Sequence changes in a minibinder against an L,D-TPase domain protein

The target was the L,D-TPase catalytic domain-containing protein of Tetrasphaera japonica.

Target sequence: MWKKSANTVLLVRDGRLVRAMPTSDLDWKTPVGTYHVTDKIRQDAAYDQGHWWTLNHFVVYGPIPGHTAIGFHEDPVRNGNVYIQPLHTIGSDAYHSHGCERLTPADAKAVWAFAKVGTEVRVR

Starting minibinder sequence: GLSKEDMRAFLELLAKAFKKADELAKKKGKEIEYNLNHYILVADREDAEEFFEIAEELLENLKKINPEIYEEFKKKLEELKKEAEQ

The two are predicted to dock like this:
Amino acid sequence: MWKKSANTVLLVRDGRLVRAMPTSDLDWKTPVGTYHVTDKIRQDAAYDQGHWWTLNHFVVYGPIPGHTAIGFHEDPVRNGNVYIQPLHTIGSDAYHSHGCERLTPADAKAVWAFAKVGTEVRVR
Amino acid sequence: GLSKEDMRAFLELLAKAFKKADELAKKKGKEIEYNLNHYILVADREDAEEFFEIAEELLENLKKINPEIYEEFKKKLEELKKEAEQ
Repeated sequence: MWKKSANTVLLVRDGRLVRAMPTSDLDWKTPVGTYHVTDKIRQDAAYDQGHWWTLNHFVVYGPIPGHTAIGFHEDPVRNGNVYIQPLHTIGSDAYHSHGCERLTPADAKAVWAFAKVGTEVRVR
Repeated sequence: GLSKEDMRAFLELLAKAFKKADELAKKKGKEIEYNLNHYILVADREDAEEFFEIAEELLENLKKINPEIYEEFKKKLEELKKEAEQ
């Protein structure tokens, strides 16, 4: 059984590493492979743990089997300031999403600024 | 052993190394030809082998820009490999 915790997202431009960011990820595997950004959604919503959460700066690179929208976004938040996981835990094994890569707000905004529809996403 | 925090810290330093290498290349009037490698990489840090493969790939790109900075970071990566074996 693979204990899955994707811990790092890297931005690479023209062969150069631009940024390395901690992330909290999947309670199941995203298959290894090459994907492409398909959409960018400034603010989306998802229901989880009995609440509606705001997913800010959502950069979509799925679908994958069983999930229609997978990608990078800010740590889900409700009521403007209640995060689904504490921000300092982003990158640890303590919390898992249903497939998306959770990032701090600053890091999610960096991914948003970097990505365009068609940007390659490599999952390893 | 090697922690995921140590691995991430190395990558954060490597990002700064690329920036410095590009700045130095500009001062010499040299630009490495654009190769269109523009991507996002999602990496699982629980597998040190994958970390080393990713780091070595990035180091080969750094070598093309500035071999001296490359040698510095190659040495750092070898130190991390020794730590992982403990």

All structures and all differences in binding described here came from computation, not from measurement.

Predicted affinity for the target fell sharply after the binder changes Leu14Tyr/Val42Thr. Binder Leu14 had rested against target Leu17, and binder Val42, on the strand, against target Phe72 and Val123. The variant could not be placed reliably. Both changes brought hydroxyl groups to hydrophobic contacts, which may have been unfavorable.

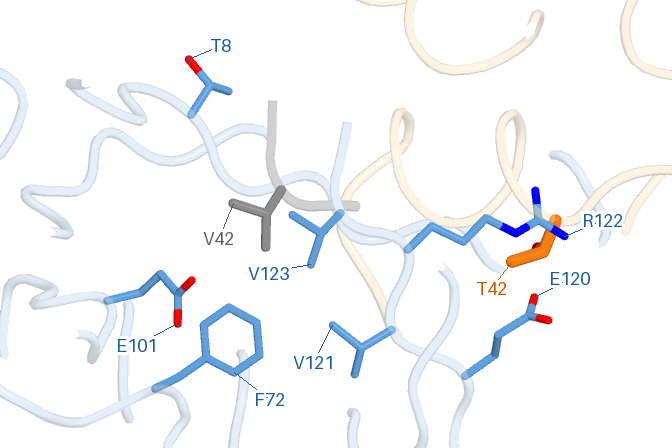
Val42Thr overlaid on the parent pose near target Phe72 and Val123, with the old side chain gray, the new one orange and target residues blue. Only one of the repeated predictions is pictured each time, with dashes for its possible hydrogen bonds; the discussion ignores those that don't recur across predictions.

The Leu14Lys/Glu46Lys variant was predicted to bind far less strongly than the parent sequence, still the starting design. Binder loop residue Glu46 had only grazed target Lys3, and no dependable pose emerged after the changes. A charge beside target Leu17 was a plausible cost, although neither replacement of binder Leu14 was tested alone.

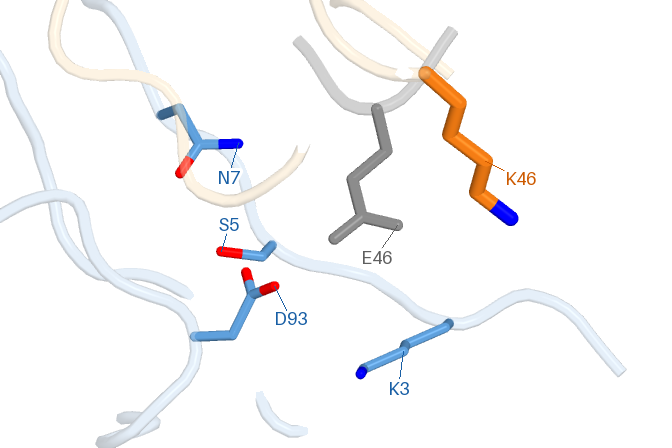
Glu46Lys overlaid on the parent pose, near target Lys3 and Asp93.

The computed affinity of Leu36Arg/Phe73Tyr was higher, and this variant became the parent sequence. Binder loop position 36 brushed target Asp14 with either side chain, while position 73, in the third helix, made no lasting target contact. The contacts did not explain the gain.

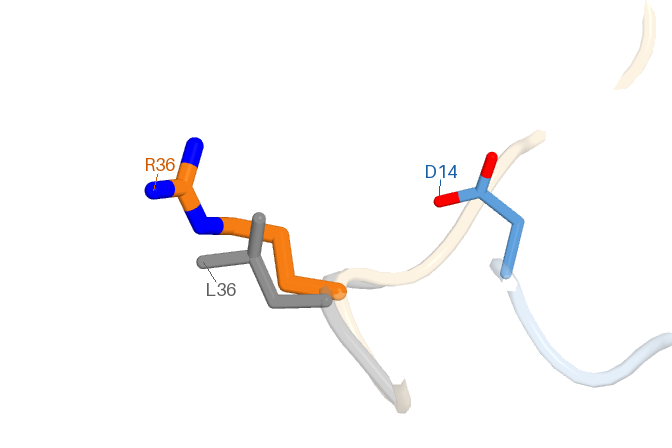
Leu36Arg beside target Asp14.

With Tyr34Asp/Val42Tyr/Ile54Gln, the parent sequence remained by far the better predicted binder. Binder Tyr34 had lain against target Asp14 and Arg16, binder Val42 against target Phe72, Glu101 and Val123, and binder Ile54 against target Arg124. The new pose was uncertain. Crowding at position 42 and repulsion from target Asp14 were both possible causes.

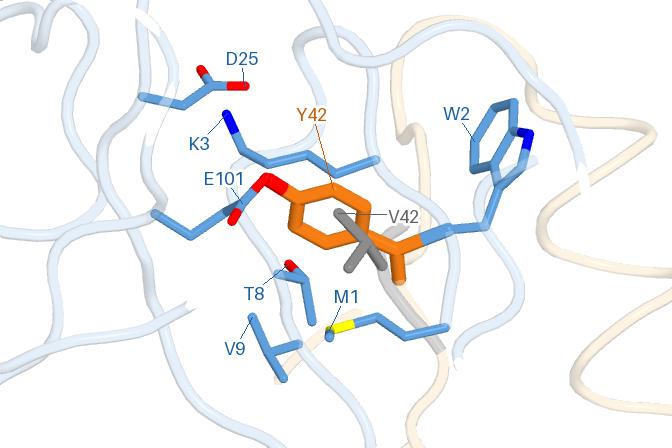
Val42Tyr with target Thr8, Val9, Asp25 and Glu101.

Modelled affinity improved after Asn35Arg/Arg45Ile, and both changes were kept. Binder Arg35 lay against target Asp14 and hydrogen-bonded to it through its backbone, where asparagine had scarcely made contact. Binder position 45 exchanged packing and a backbone bond with target Arg124 for packing against target Thr8 and a backbone bond to target Asn7. Moving a positive charge away from an arginine and toward an aspartate may have helped.

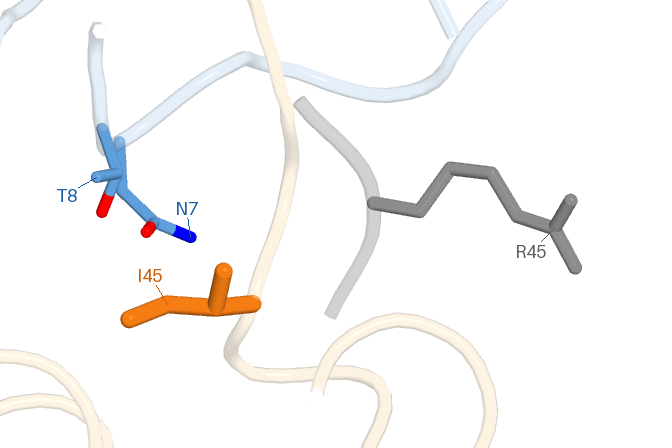
Arg45Ile near target Asn7 and Thr8, with the parent overlaid on the new pose.

The Ile45Gln/Glu53Tyr variant was expected to bind less strongly than the parent sequence. Binder Gln45 left target Asn7 and Thr8 to hydrogen-bond with the backbone of target Arg124, while binder position 53 stayed at the fringe of that arginine. The loop's departure from target Thr8 may have cost more than the new bond supplied.

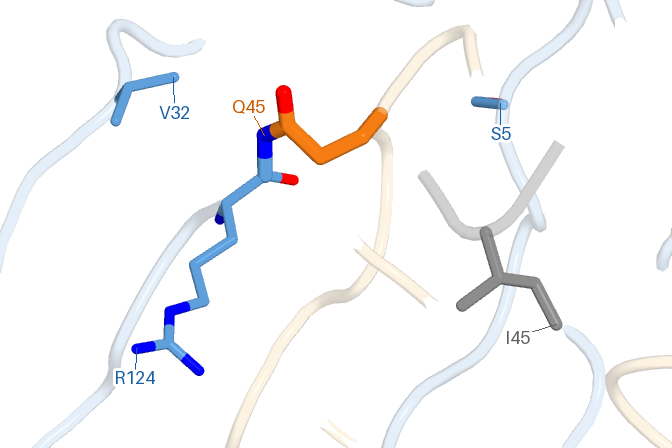
Ile45Gln near target Arg124, with the parent overlaid on the new pose.

For Leu14Gln/Asn37Val, predicted affinity was much lower than that of the parent sequence. Binder Gln14 hardly reached target Leu17, and binder Val37 kept a backbone bond with target Asp14 but lost that with target Gly15. As with tyrosine and lysine, the result was consistent with a preference for leucine at position 14, though the loop change could have contributed.

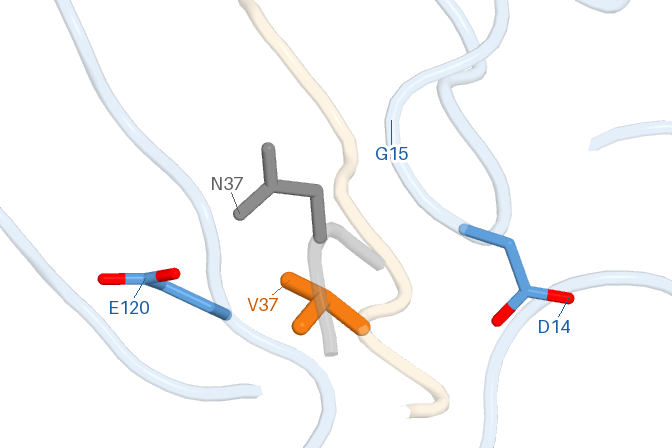
Asn37Val beside target Asp14 and Gly15.

When Tyr34Phe/Ile54Gly/Asn61Asp was introduced, the parent sequence was the stronger predicted binder by a wide margin. Binder Tyr34 and Ile54 had made only marginal contacts, whereas binder Asn61 had hydrogen-bonded to the backbone of target Gly15. No trustworthy pose was obtained. Glycine may have destabilized the second helix, and aspartate lacks the hydrogen-bond donor of the asparagine side chain.

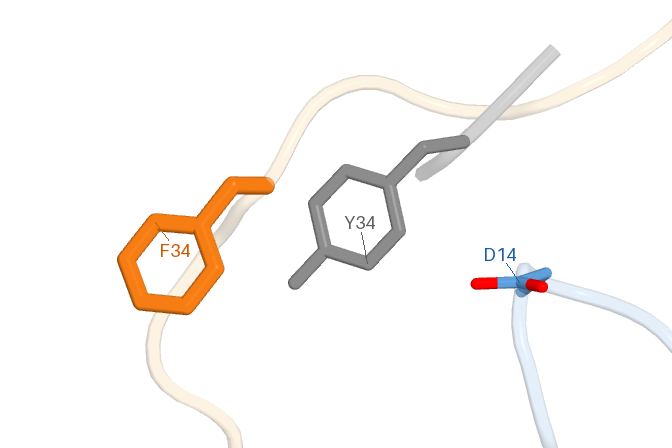
Tyr34Phe overlaid on the parent pose, beside target Asp14.

Computed affinity was reduced after Lys4His/Glu12Leu. Binder Lys4 had formed a salt bridge with target Asp93 and a hydrogen bond to the backbone of target Gly91; the shorter, largely neutral histidine lay against target Ser5 and Ala6 instead. Binder Leu12 engaged target Ala20 more closely than glutamate had, apparently without compensating.

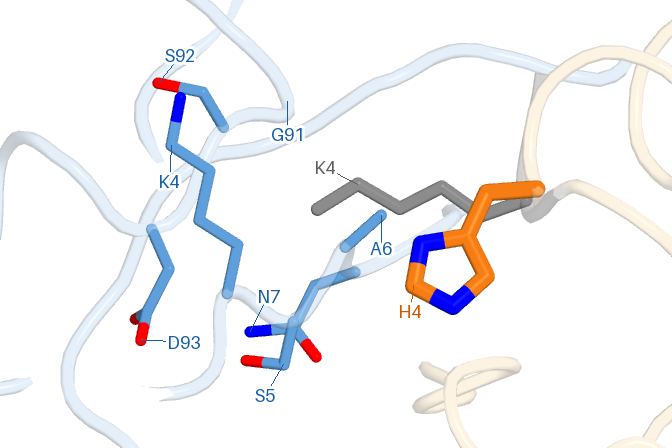
Lys4His among target Ser5, Ala6, Gly91 and Asp93.

The Ile45Gln/Glu50Gln/Glu57Trp variant bound less strongly than the parent sequence in the prediction. Binder Gln45 again lost the packing against target Thr8. In the binder's second helix, Gln50 stayed against target Arg124, but Trp57 traded a salt bridge with that arginine for contact with target Val12. Either the loop change or the removal of complementary charge could have accounted for the decline.

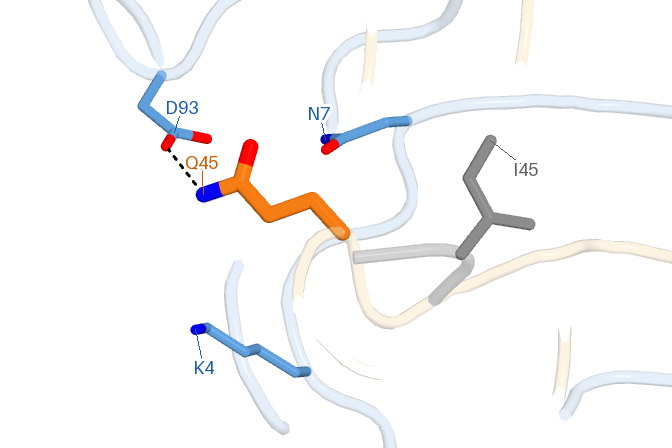
Ile45Gln near target Asn7 and Asp93, with the parent overlaid on the new pose.

Compared with the parent sequence, Leu11Met/Arg35Tyr had lower modelled affinity. Binder Met11 preserved the contacts with target Leu10 and Leu17. Binder Tyr35 lay against target Asp14 and Gly15 but lacked the earlier backbone bond. Losing a positive charge beside the aspartate may have mattered, but its effect was not isolated.

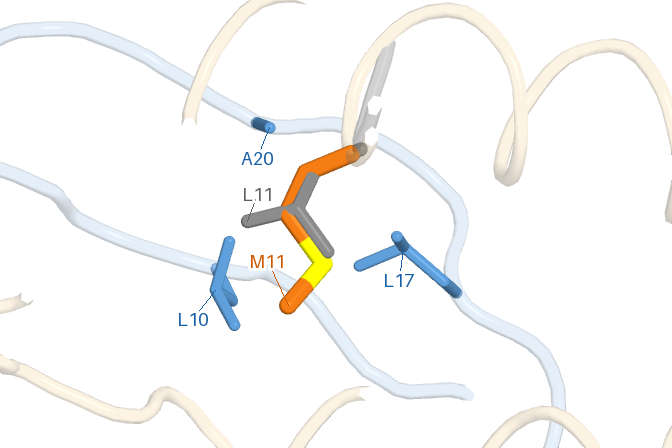
Leu11Met with target Leu10, Leu17 and Ala20.

Introducing Arg8Met/Ile40Lys left the parent sequence the better predicted binder. Binder Ile40 had sat among target Leu11, Phe72, Phe114, Thr119 and Val121, with backbone bonds to target Glu120 and Arg122. Lysine lost these interactions and lay near the like charge of target Arg122 in a shifted pose, suggesting that this largely hydrophobic site disfavored charge. Binder Met8 gained packing around target Ala20 and Met21 but lost the hydrogen bond to target Asn7.

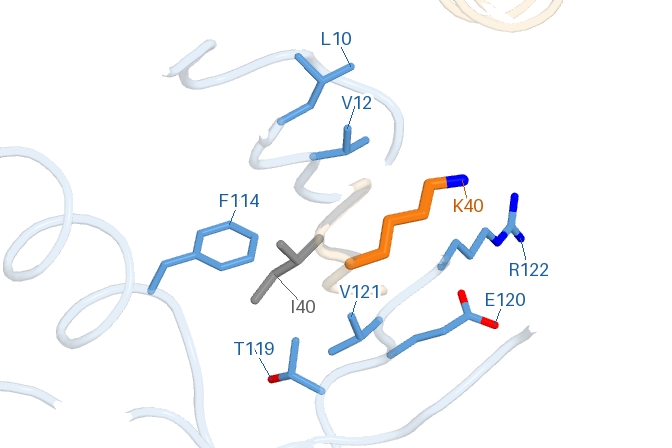
Ile40Lys with target Phe114, Glu120 and Arg122.

Predicted affinity rose after Phe51Met/Ala55Val/Asn66Ser, and all three changes were carried forward. None of the original residues had touched the target consistently. Binder Met51 now reached target Thr8, while binder Val55 and Ser66 still made no steady contact. Elsewhere, binder Leu11 exchanged target Leu10 for target Ala20. The flexible methionine may have extended the interface, although effects within the binder's fold were also possible.

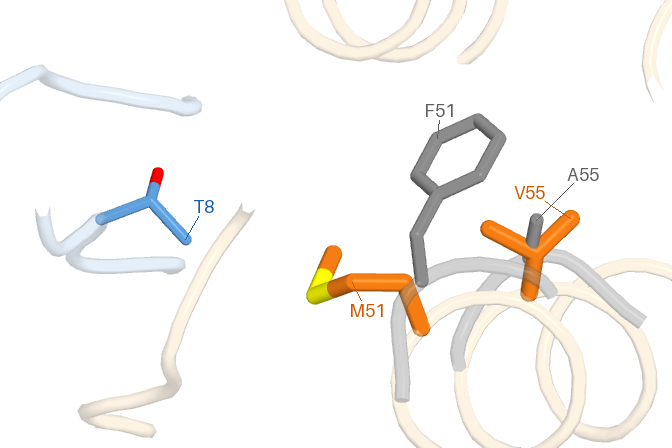
Phe51Met and Ala55Val with target Thr8.

The Leu11Ala/Ile45Asn/Ile54Val variant was computed to bind much less strongly than the new parent sequence. Binder Ala11 only skimmed target Leu17 and Ala20, against which leucine had packed, and binder Asn45 lost target Thr8. Binder position 54 remained peripheral. Reduced hydrophobic contact from both the first helix and the loop was a likely explanation.

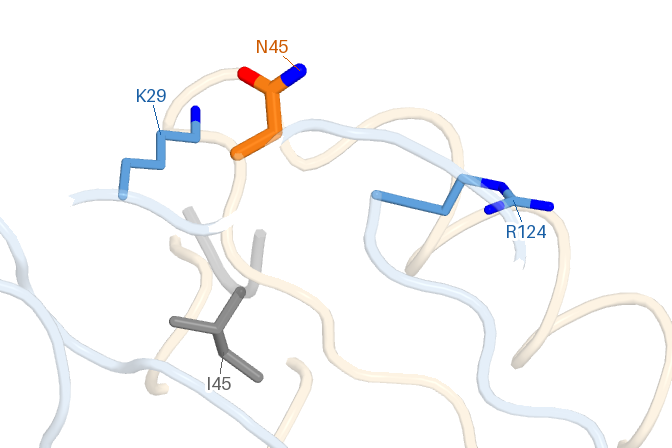
Ile45Asn near target Lys29 and Arg124, with the parent overlaid on the new pose.

The predicted affinity of Arg8Tyr/Glu50Val was about the same as that of the parent sequence, which was retained. Binder Tyr8 kept the hydrogen bond to the backbone of target Asn7 and the contact with target Pro22, and added target Thr8. Binder Val50 lay against target Arg124 as glutamate had. Neither charge seemed essential while these contacts persisted.

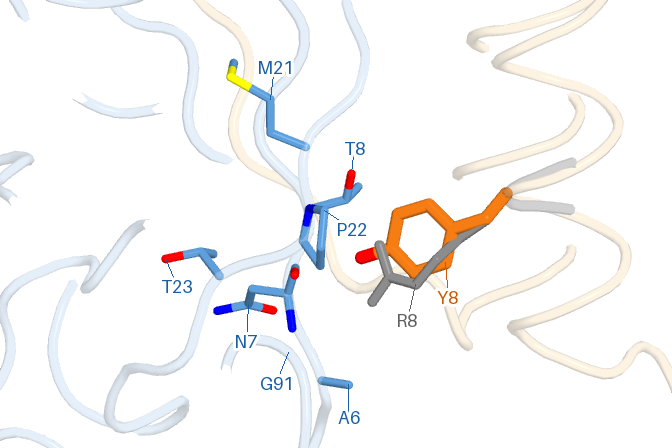
Arg8Tyr with target Asn7, Thr8 and Pro22.

With Ile40Lys/Leu41Tyr, the parent sequence stayed far ahead in modelled binding. Binder Lys40 again lay outside the hydrophobic site, close to the positive target Arg122. Binder Leu41 had paired its backbone with target Leu10 and packed against target Leu10, Arg122 and Arg124; tyrosine instead made a backbone bond with target Arg122. Binder Tyr39 also lost its backbone bond to target Val12, suggesting disrupted strand pairing.

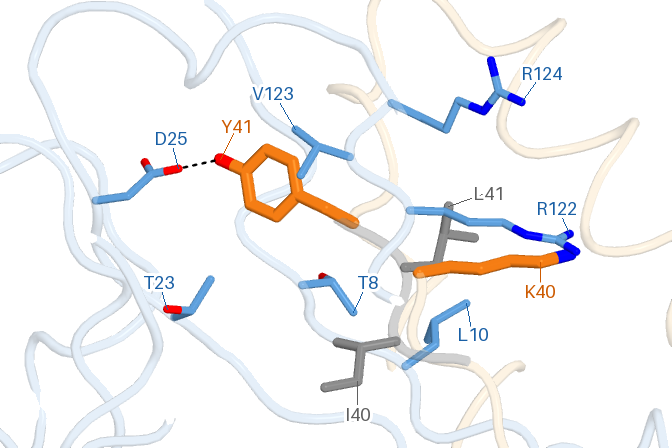
Ile40Lys and Leu41Tyr near target Leu10 and Arg122, with the parent overlaid on the new pose.

Expected affinity dropped steeply after Asp22Asn/Arg36Ile. Binder Asp22, in the first helix, had packed against target Arg16 and formed a salt bridge with it, whereas asparagine offered only a hydrogen bond. Binder position 36 had no stable target contact before or after. The lost charge pair was the most visible explanation, but Arg36 had arrived in an improved variant and may have mattered indirectly.

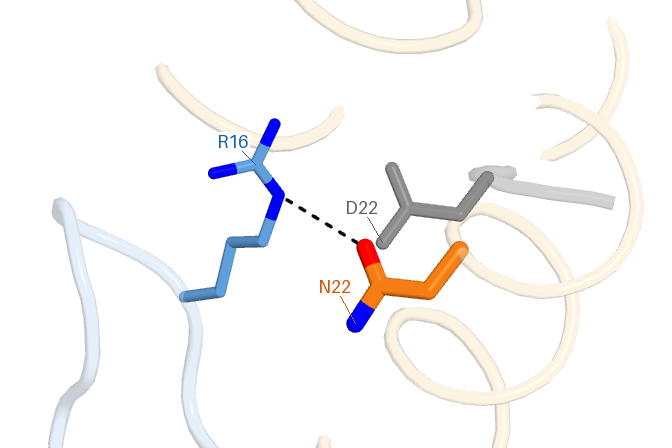
Asp22Asn beside target Arg16.

The Ala15Glu/Ile40Gln variant was predicted to bind far more weakly than the parent sequence. The pose shifted, and binder position 15 moved from target Leu17 to target Val18, Arg19 and Ala20. Binder Gln40 left the hydrophobic site and hydrogen-bonded to target Glu120. A neutral polar side chain thus also seemed ill suited to that site, although the larger, charged Glu15 could have driven the shift.

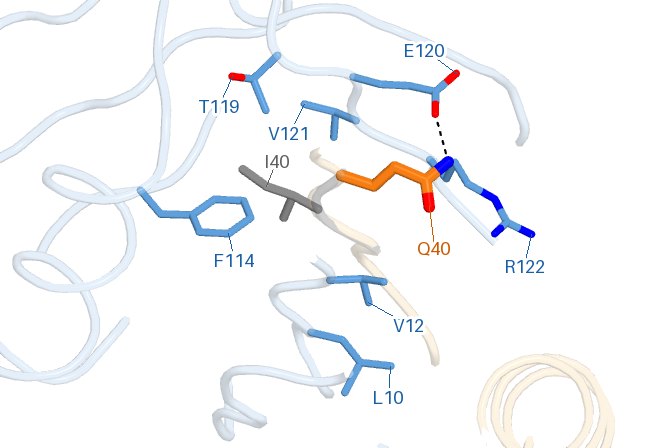
Ile40Gln with target Val12, Phe114 and Glu120.

For Val42Ala/Leu58Phe, computed affinity was far below that of the parent sequence. Binder Val42 had contacted target Phe72, Glu101 and Val123, and binder Leu58, in the second helix, target Val12 and Leu17. The variant's placement was unresolved. Alanine may have left a gap at one site, and phenylalanine may have crowded the other.

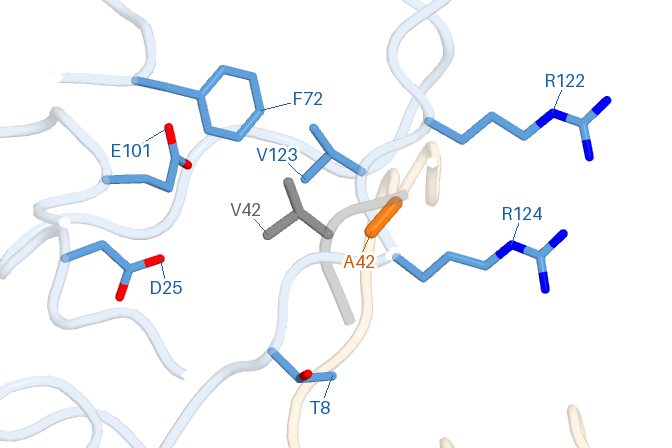
Val42Ala overlaid on the parent pose, near target Phe72, Glu101 and Val123.

The best design overall was therefore Asn35Arg/Leu36Arg/Arg45Ile/Phe51Met/Ala55Val/Asn66Ser/Phe73Tyr. It was predicted to bind far better than the starting design, and its interface was modelled with confidence.

Final sequence: GLSKEDMRAFLELLAKAFKKADELAKKKGKEIEYRRNHYILVADIEDAEEMFEIVEELLENLKKISPEIYEEYKKKLEELKKEAEQ

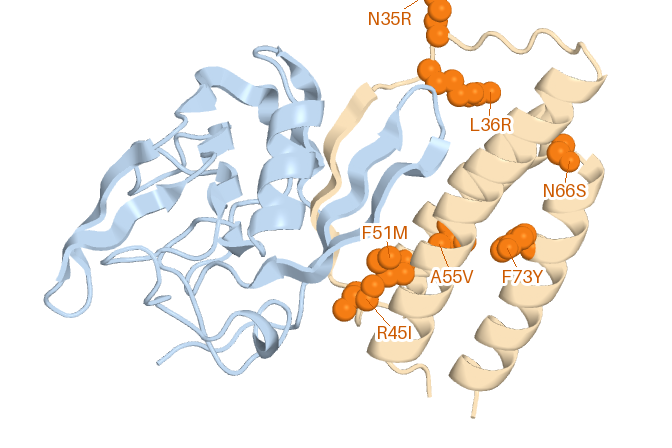
The final complex, with the target pale blue, the binder pale orange and side chains that differ from the start as orange spheres.

Taken together, the predictions favored a binder whose strand, residues 38 to 43, paired through its backbone with target Thr8, Leu10 and Val12 on one side and target Glu120, Arg122 and Arg124 on the other. Along it, binder Ile40 and Val42 supplied branched hydrophobic side chains around target Phe72, and binder Tyr39 and Leu41 covered target Val12 and Leu10. A second hydrophobic patch, binder Leu11, Leu14, Ala15, Phe18 and Leu58, surrounded target Leu17. At the edges, the favored binder had an acidic residue at 22 facing target Arg16, arginines at 35 and 36, and nonpolar residues at 45 and 51 against target Thr8. Binder positions 8 and 50 tolerated replacements that preserved their contacts.

Because the changes were always made in combination, these preferences remained inferences. Within that limit, the predictions argued against polar or charged residues at binder positions 14, 40 and 45, against shrinking Leu11 or neutralizing Asp22, and against making Val42 smaller, bulkier or more polar.